# Minibinder designs against bacteriophage Gp15

The binder covers a largely helical face of the bacteriophage Gp15 protein from Acidaminococcaceae, where aromatic and aliphatic side chains lie among glutamates and lysines. The starting design, a 91-residue minibinder, meets this surface mainly through its second and third helices.

Target sequence: MVDAKKIEFEFKKYMDIYKADPELGHLMQQMTFQELFNEKFMKENSKFASMDDMLFKSDFGLTNPLEIEKVNQDKWNAFIAKNTECENWHQFGKLAMIEWMKTVIDLWAQLKEKRAKDAKNAKKAEKKAQKEKE

Starting design: SEIAKEIVKMIKNLPNSPDIAASLYFIIFMAREELEDGKNPEMFKELIKALKKFARKVSDLLDSGESSDEEISKLVEELLKEVEEIIEKYE

Backbone model:
């Protein structure tokens, strides 16, 4: 069973990081359901191979997670509790968001480091070119 | 509130989203977290209701198989007006 207090703590932690950095906020809006409920996450945190697998086996005729709002929430939450370590859909989604935010923050840190390195290399190349003209 | 302002920003940006459904899911998710915090529960209850109504309209439009950027933008403008009215009511 998942630790609900740990999930709440980690979600707030990462959400605060996103709120403090406008570039991360922008990246948050580029999210797709395929990235959020990716195959690795689904295999690690549910009995299903993918989000499509989960929706198919639920037998509610759903094609994407937004459509979950259309079905009986008690029945959907029971399905989630049976097939995941989470108590309900909201908790499962929060767990997915925590993992996605970790991934994006990590990638953003790597991108910033690469930009700084590229800027340094470009400045070094410019300085070398200037000296060769002298 | 800070979160209500952020929700408005996200709604304004919905037409530019590569996955409007996922963006809506996230916006509703944020509103639910603020509702659970209890600072302004009646405002966030109304915001969630408006967002879910919009989500159903978007889902129905996409299911029809013939959605247009113009129809989506119109729905977003209607949502934004409703959300701003809700926020003004409680602030």
């Amino acid at each position: 069973m998942v630790d609900a207090k740990k999930i709440e703590f980690e979600f707030k932690k990462y959400m605060d990081i996103y709120k403090a950095d406008p570039e991360l906020g922008h990246l948050m809006q580029q999210m797709t359901f395929q990235e959020l409920f990716n195959e690795k996450f689904m295999k690690e945190n549910s009995k299903f191979a993918s989000m499509d697998d989960m929706l198919f086996k639920s037998d509610f005729g759903l094609t994407n997670p937004l459509e979950i709002e259309k079905v009986n929430q008690d029945k959907w939450n029971a399905f989630i509790a049976k097939n995941t370590e989470c108590e309900n859909w909201h908790q499962f989604g929060k767990l997915a968001m925590i993992e996605w935010m970790k991934t994006v923050i990590d990638l953003w840190a790597q991108l910033k480091e690469k930009r700084a390195k590229d800027a340094k290399n470009a400045k070094k190349a410019e300085k070398k070119a200037q000296k060769e003209k002298e | 509130s800070e979160i209500a302002k952020e929700i408005v920003k996200m709604i304004k940006n919905l037409p530019n989203s590569p996955d409007i459904a996922a963006s809506l899911y996230f916006i509703i998710f944020m509103a639910r977290e603020e509702l659970e915090d209890g600072k302004n529960p009646e405002m966030f209850k109304e915001l969630i209701k408006a967002l879910k109504k919009f989500a159903r309209k978007v889902s129905d439009l996409l299911d029809s198989g013939e959605s247009s950027d113009e129809e989506i933008s119109k729905l977003v403008e209607e949502l934004l007006k409703e959300v701003e009215e809700i926020i003004e009511k409680y602030e």

All structures and binding effects here are computed, and none is measured at the bench. Swaps are always in the binder, and each design is built on and compared with the best so far, called the working design.

Design 1. Ser59Ala removes a helix 3 hydroxyl that hydrogen-bonds to target Lys70. Predicted affinity is essentially unchanged, and the swap is not kept. Alanine only grazes target Leu66, Glu67 and Lys70, so the hydrogen bond seems to be worth little.

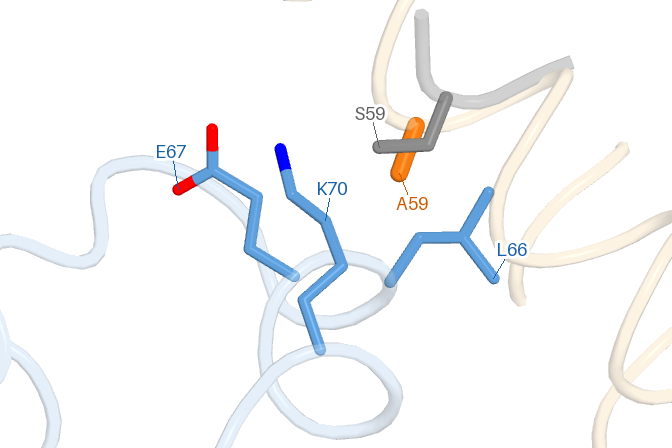
Ser59Ala beside target Leu66, Glu67 and Lys70, with the old side chain gray, the new one orange and target residues blue. Dashes in these pictures mark polar contacts in a single prediction; the text follows the consensus of the predictions, so the two can differ.

Design 2. Pro18His/Phe29His/Asp60Asn replaces a loop proline resting on target Gln30, a helix 2 ring lying against target Phe11, His90, Gly93, Lys94 and Met97, and a salt bridge to target Lys70. The design is predicted to bind more weakly and is dropped. His18 gains a backbone hydrogen bond with target Gln29. His29 hydrogen-bonds to target His90 but leaves Phe11 and Gly93, while Asn60 loses the salt bridge. A polar ring may suit this greasy patch poorly, though the swaps cannot be separated.

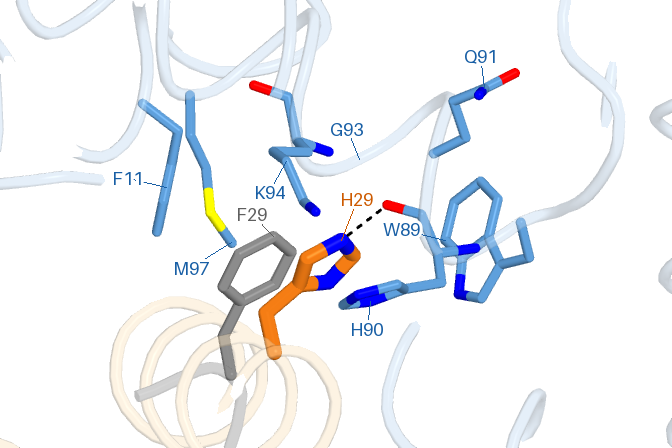
Phe29His with target Phe11, Trp89, His90, Gly93, Lys94 and Met97.

Design 3. In Tyr25Arg/Glu33Gln/Asp63Asn, the original tyrosine sits among target Phe33, Leu36, Phe37, Trp89 and Met97. The glutamate contacts target Phe11, His90 and Lys94 near Glu8, and the aspartate pairs with target Lys70 near Glu67. Predicted affinity is far lower, so the working design stands. Arg25 reaches target Glu69 and keeps only Trp89 of the hydrophobic cluster, while Gln33 and Asn63 hydrogen-bond to target Lys94 and Glu67, respectively. Vacating the cluster is a plausible cost, but is not tested alone.

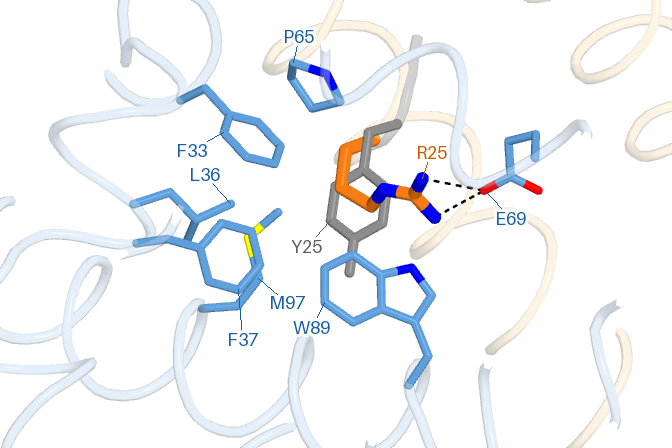
Tyr25Arg with target Phe33, Leu36, Phe37, Glu69, Trp89 and Met97.

Design 4. Leu24Pro/Phe26Gln/Asp60Glu alters a leucine touching target Leu66, a phenylalanine against target Met28 and Met97, and the aspartate paired with target Lys70. It ranks much lower and is discarded. No reliable bound arrangement emerges, so new contacts cannot be read. Proline may disrupt helix 2, and glutamine is a poor chemical match for methionines.

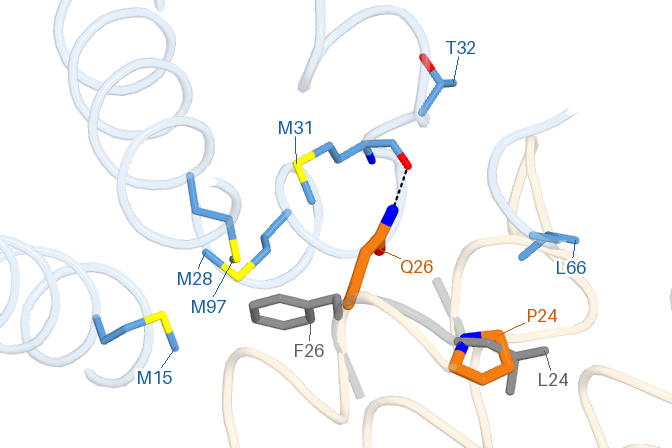
Leu24Pro and Phe26Gln with target Met28, Met31, Leu66 and Met97.

Design 5. Pro18Asn/Ala55Met changes the proline on target Gln30 and a helix 3 alanine against target Leu66. The pair is predicted to be deleterious and is left behind. Asn18 hydrogen-bonds to target Gln30 and Met55 spans target Leu66 and Glu69, but binder Tyr25 loses target Leu36 and Phe37. A looser loop or the added bulk may shift helix 2 from its seat.

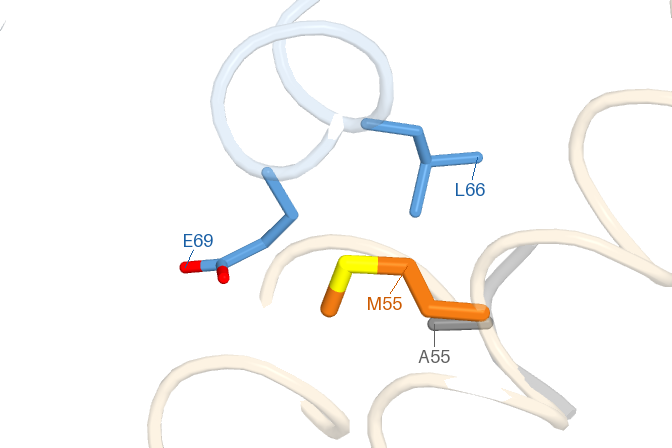
Ala55Met with target Leu66 and Glu69.

Design 6. Asp19Phe replaces a loop aspartate that touches target Thr32 and hydrogen-bonds to the backbone of target Phe33. This design is predicted to bind far more weakly and is not kept. Phenylalanine still touches Thr32 but cannot make the hydrogen bond. A small polar side chain probably suits this spot beside exposed backbone better than a bulky ring.

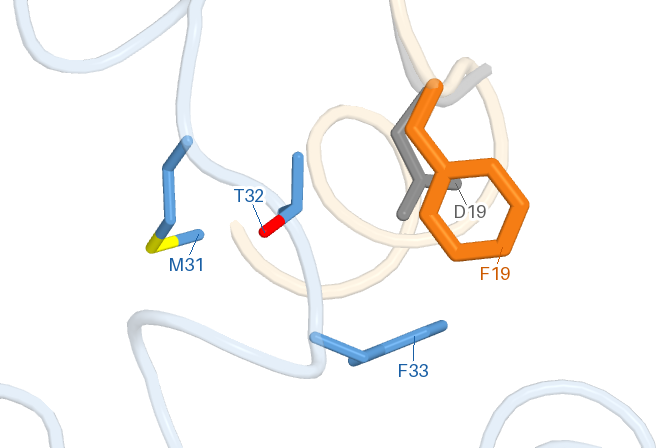
Asp19Phe with target Met31, Thr32 and Phe33.

Design 7. Ala22Asp/Phe26Trp/Arg56Gly involves an alanine tucked against target Met31, Thr32 and Phe33, the phenylalanine on target Met28 and Met97, and an arginine that skims target Glu69 and Lys70. Predicted affinity is lower, and the starting design remains in place. Asp22 hydrogen-bonds to the target Phe33 backbone and Trp26 adds target Met31, but binder Pro18 and Asp19 lose packing contacts. Crowding, a partly buried charge or a glycine that destabilizes helix 3 could each be responsible.

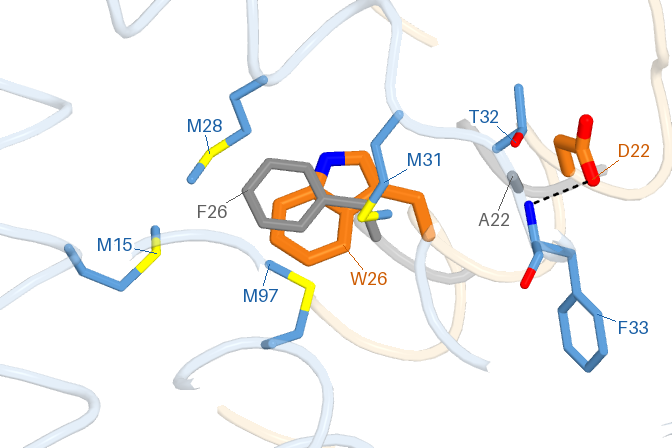
Ala22Asp and Phe26Trp with target Met28, Met31, Thr32, Phe33 and Met97.

Design 8. Tyr25Met/Phe29Val exchanges two helix 2 aromatics, one in the cluster around target Phe33 and Trp89, the other between target Phe11 and Met97. The combination is predicted to be neutral and is not adopted. Met25 keeps most of the tyrosine's partners, trading target Leu36 for Gly93, and Val29 retains all of the phenylalanine's but Gly93. Nonpolar packing may matter more here than aromatic rings as such.

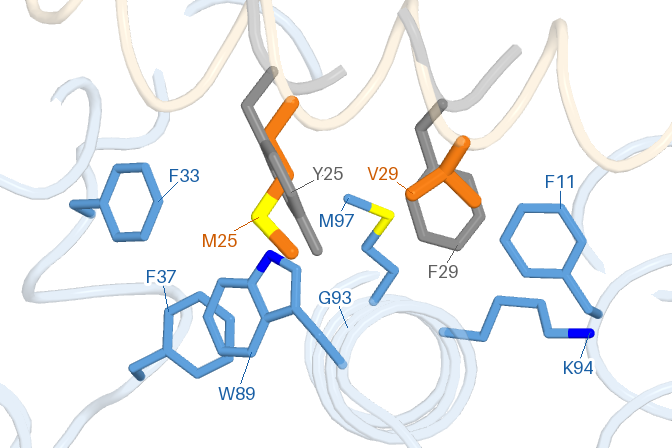
Tyr25Met and Phe29Val with target Phe11, Phe33, Phe37, Trp89, Gly93 and Met97.

Design 9. Pro18Ala/Leu24Asp/Arg32Pro changes the residues on target Gln30 and Leu66, along with an arginine that pairs with target Glu69 and leans on His90. The design ranks far below the working design and is dropped. The model cannot place it on the target with confidence. A proline within helix 2 and a charge replacing a packed leucine could both disturb the fold.

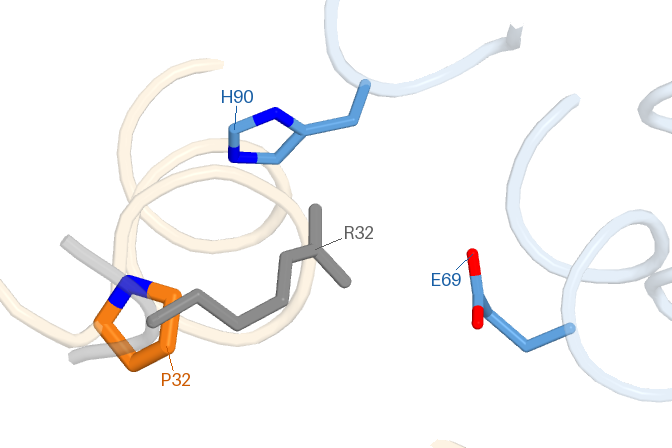
Arg32Pro with target Glu69 and His90.

Design 10. Asp63Arg reverses a helix 3 charge that pairs with target Lys70 but sits close to target Glu67. It is predicted to bind more tightly and becomes the working design. Arginine forms a salt bridge with Glu67 and reaches the backbone of target Gly61. These gains apparently outweigh its proximity to Lys70 and the loss of binder Ser59's hydrogen bond.

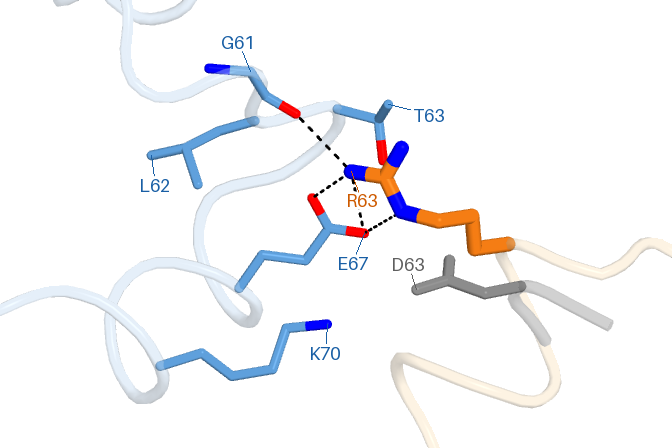
Asp63Arg with target Gly61, Glu67 and Lys70.

Design 11. Ala21Ile/Arg63Glu enlarges a helix 2 alanine touching target Phe33 and Leu66, and replaces the arginine that engages target Gly61 and Glu67. Predicted affinity is much lower, and neither swap is kept. Ile21 has the same partners as alanine, while Glu63 presses a like charge against target Glu67, and binder Asp19 loses its hydrogen bond. Repulsion fits design 10, although isoleucine may share the blame.

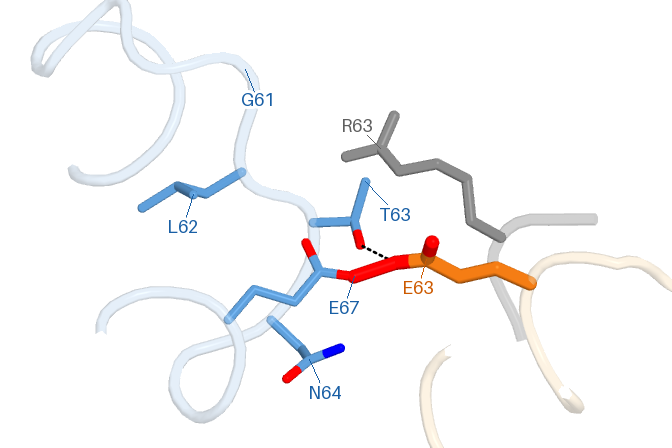
Arg63Glu with target Gly61, Thr63, Asn64 and Glu67.

Design 12. Ala21Ile/Tyr25Met changes the alanine on target Phe33 and Leu66 together with the tyrosine in the hydrophobic cluster. This pair ranks lower and is set aside. Ile21 adds target Asn64, but Met25 now touches only target Phe37 and Pro65. Since methionine sits well in design 8, its fit seems to depend on its neighbors, and isoleucine one turn away may displace it.

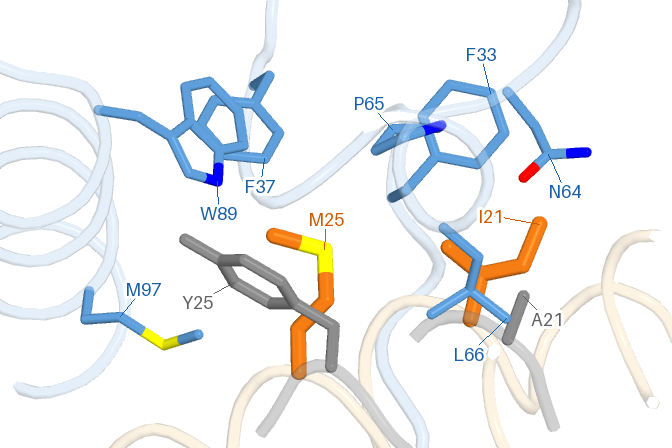
Ala21Ile and Tyr25Met with target Phe33, Phe37, Asn64, Pro65, Leu66 and Trp89.

Design 13. Ala22Ser/Lys52Arg modifies the alanine against target Met31, Thr32 and Phe33, and a helix 3 lysine paired with target Glu69. Together they are predicted to be beneficial, and both are carried forward. Ser22 hydrogen-bonds to the target Phe33 backbone, as Asp22 does in design 7, but without a charge. Arg52 keeps the salt bridge and adds the backbone of target Glu69 and contact with Gln73. Either could supply the gain, which comes despite binder Asn13, Pro18 and Asp19 losing contacts.

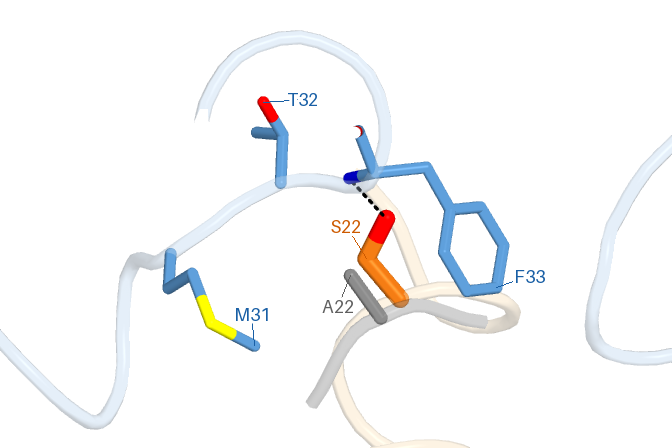
Ala22Ser with target Met31, Thr32 and Phe33.

Design 14. Ala21Val/Glu33Gln/Ser59Ala revisits the alanine on target Phe33 and Leu66, the glutamate paired with target Lys94 near Glu8, and a serine that now hardly meets the target. Predicted affinity is higher, making this the working design. Val21 rests on target Pro65 and Leu66, and Ala59 on target Leu66 and Glu67. Gln33 hydrogen-bonds to target Glu8, His90 and Lys94. Relief of repulsion from Glu8 may help, as may the new packing, but no swap is isolated in this background.

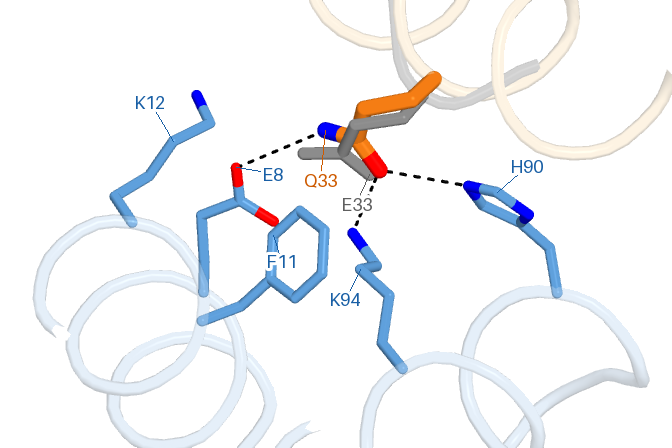
Glu33Gln with target Glu8, Phe11, Lys12, His90 and Lys94.

Design 15. Asp19Asn/Val21Asp/Leu24Val changes the loop aspartate, now only brushing target Thr32, the valine on target Pro65 and Leu66, and the leucine on Leu66. It ranks about level, and the working design stays. Asn19 hydrogen-bonds to the target Gln30 backbone, Asp21 lies against target Phe33 and Leu66, and Val24 keeps Leu66. Binder Ser22 switches its hydrogen bond to the target Met31 backbone. These rearrangements may offset a charge in nonpolar surroundings.

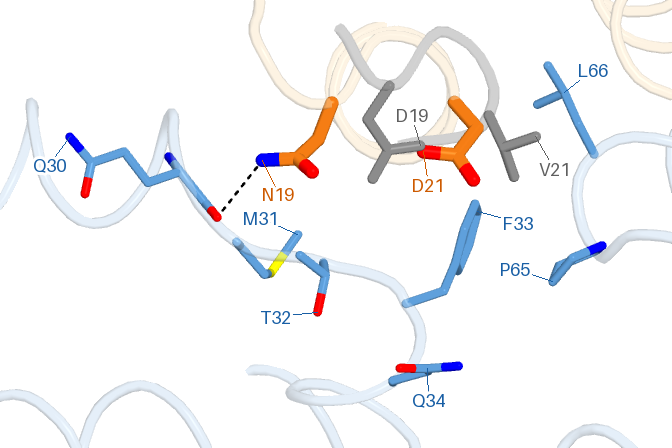
Asp19Asn and Val21Asp with target Gln30, Met31, Thr32, Phe33, Pro65 and Leu66.

Design 16. Val21Asp/Glu71Lys alters the valine on target Pro65 and Leu66, and a helix 4 glutamate with no lasting target contact. The design is predicted to bind more weakly and is not kept. Asp21 again meets target Phe33 and Leu66, while Lys71 stays clear of the interface. The aspartate may be costly without its companions from design 15, though an indirect effect of Lys71 remains possible.

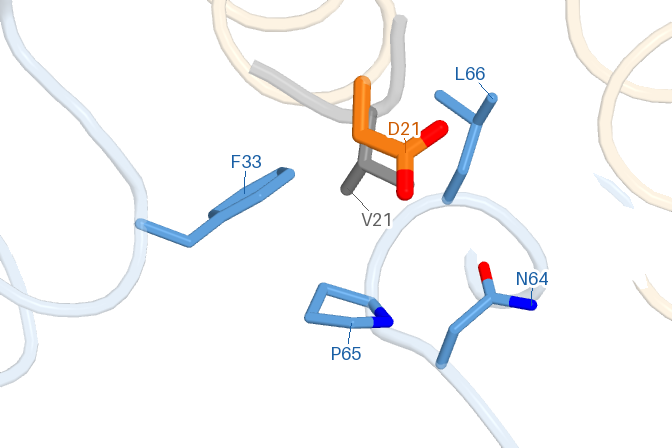
Val21Asp with target Phe33, Asn64, Pro65 and Leu66.

The best overall is design 14, which carries Ala21Val/Ala22Ser/Glu33Gln/Lys52Arg/Ser59Ala/Asp63Arg. It ranks far above the starting design, and its interface is predicted with confidence.

Final design: SEIAKEIVKMIKNLPNSPDIVSSLYFIIFMARQELEDGKNPEMFKELIKALRKFARKVADLLRSGESSDEEISKLVEELLKEVEEIIEKYE

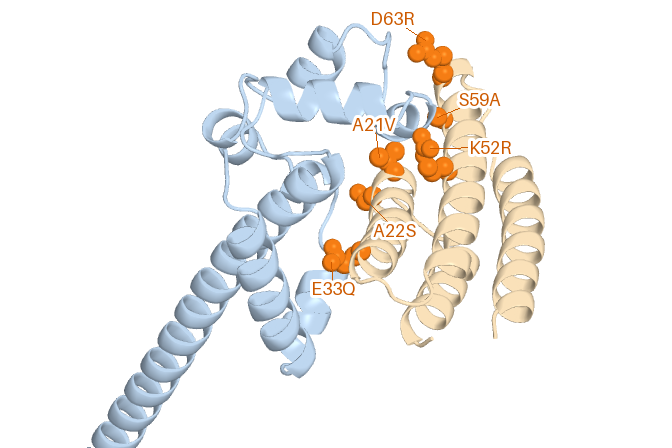
The final complex, with the target pale blue, the binder pale orange and side chains that differ from the start as orange spheres.

The predictions favor an intact helix 2 with a nonpolar center. Binder Tyr25 occupies the cluster of target Phe33, Leu36, Phe37 and Trp89, Phe26 lies against target Met31 and Leu36, and Phe29 covers target Phe11 and Met97. Binder Val21, Leu24, Val58 and Ala59 surround target Leu66 with modest hydrophobic side chains.

Around this core, the favored binder has small polar residues at 19 and 22, near the backbone of target Phe33, and a neutral amide at 33, between target Glu8 and Lys94. Arginines at binder 32 and 52 meet target Glu69, and Asp60 pairs with target Lys70. Arginine at binder 63, facing target Glu67, is the only predicted gain shown by a lone swap.

The clearest thing to avoid is a bulky aromatic at binder 19. Evidence from combined swaps also argues against prolines in helix 2, charged or polar replacements for the nonpolar center, isoleucine at 21 and a return to an acid at 63.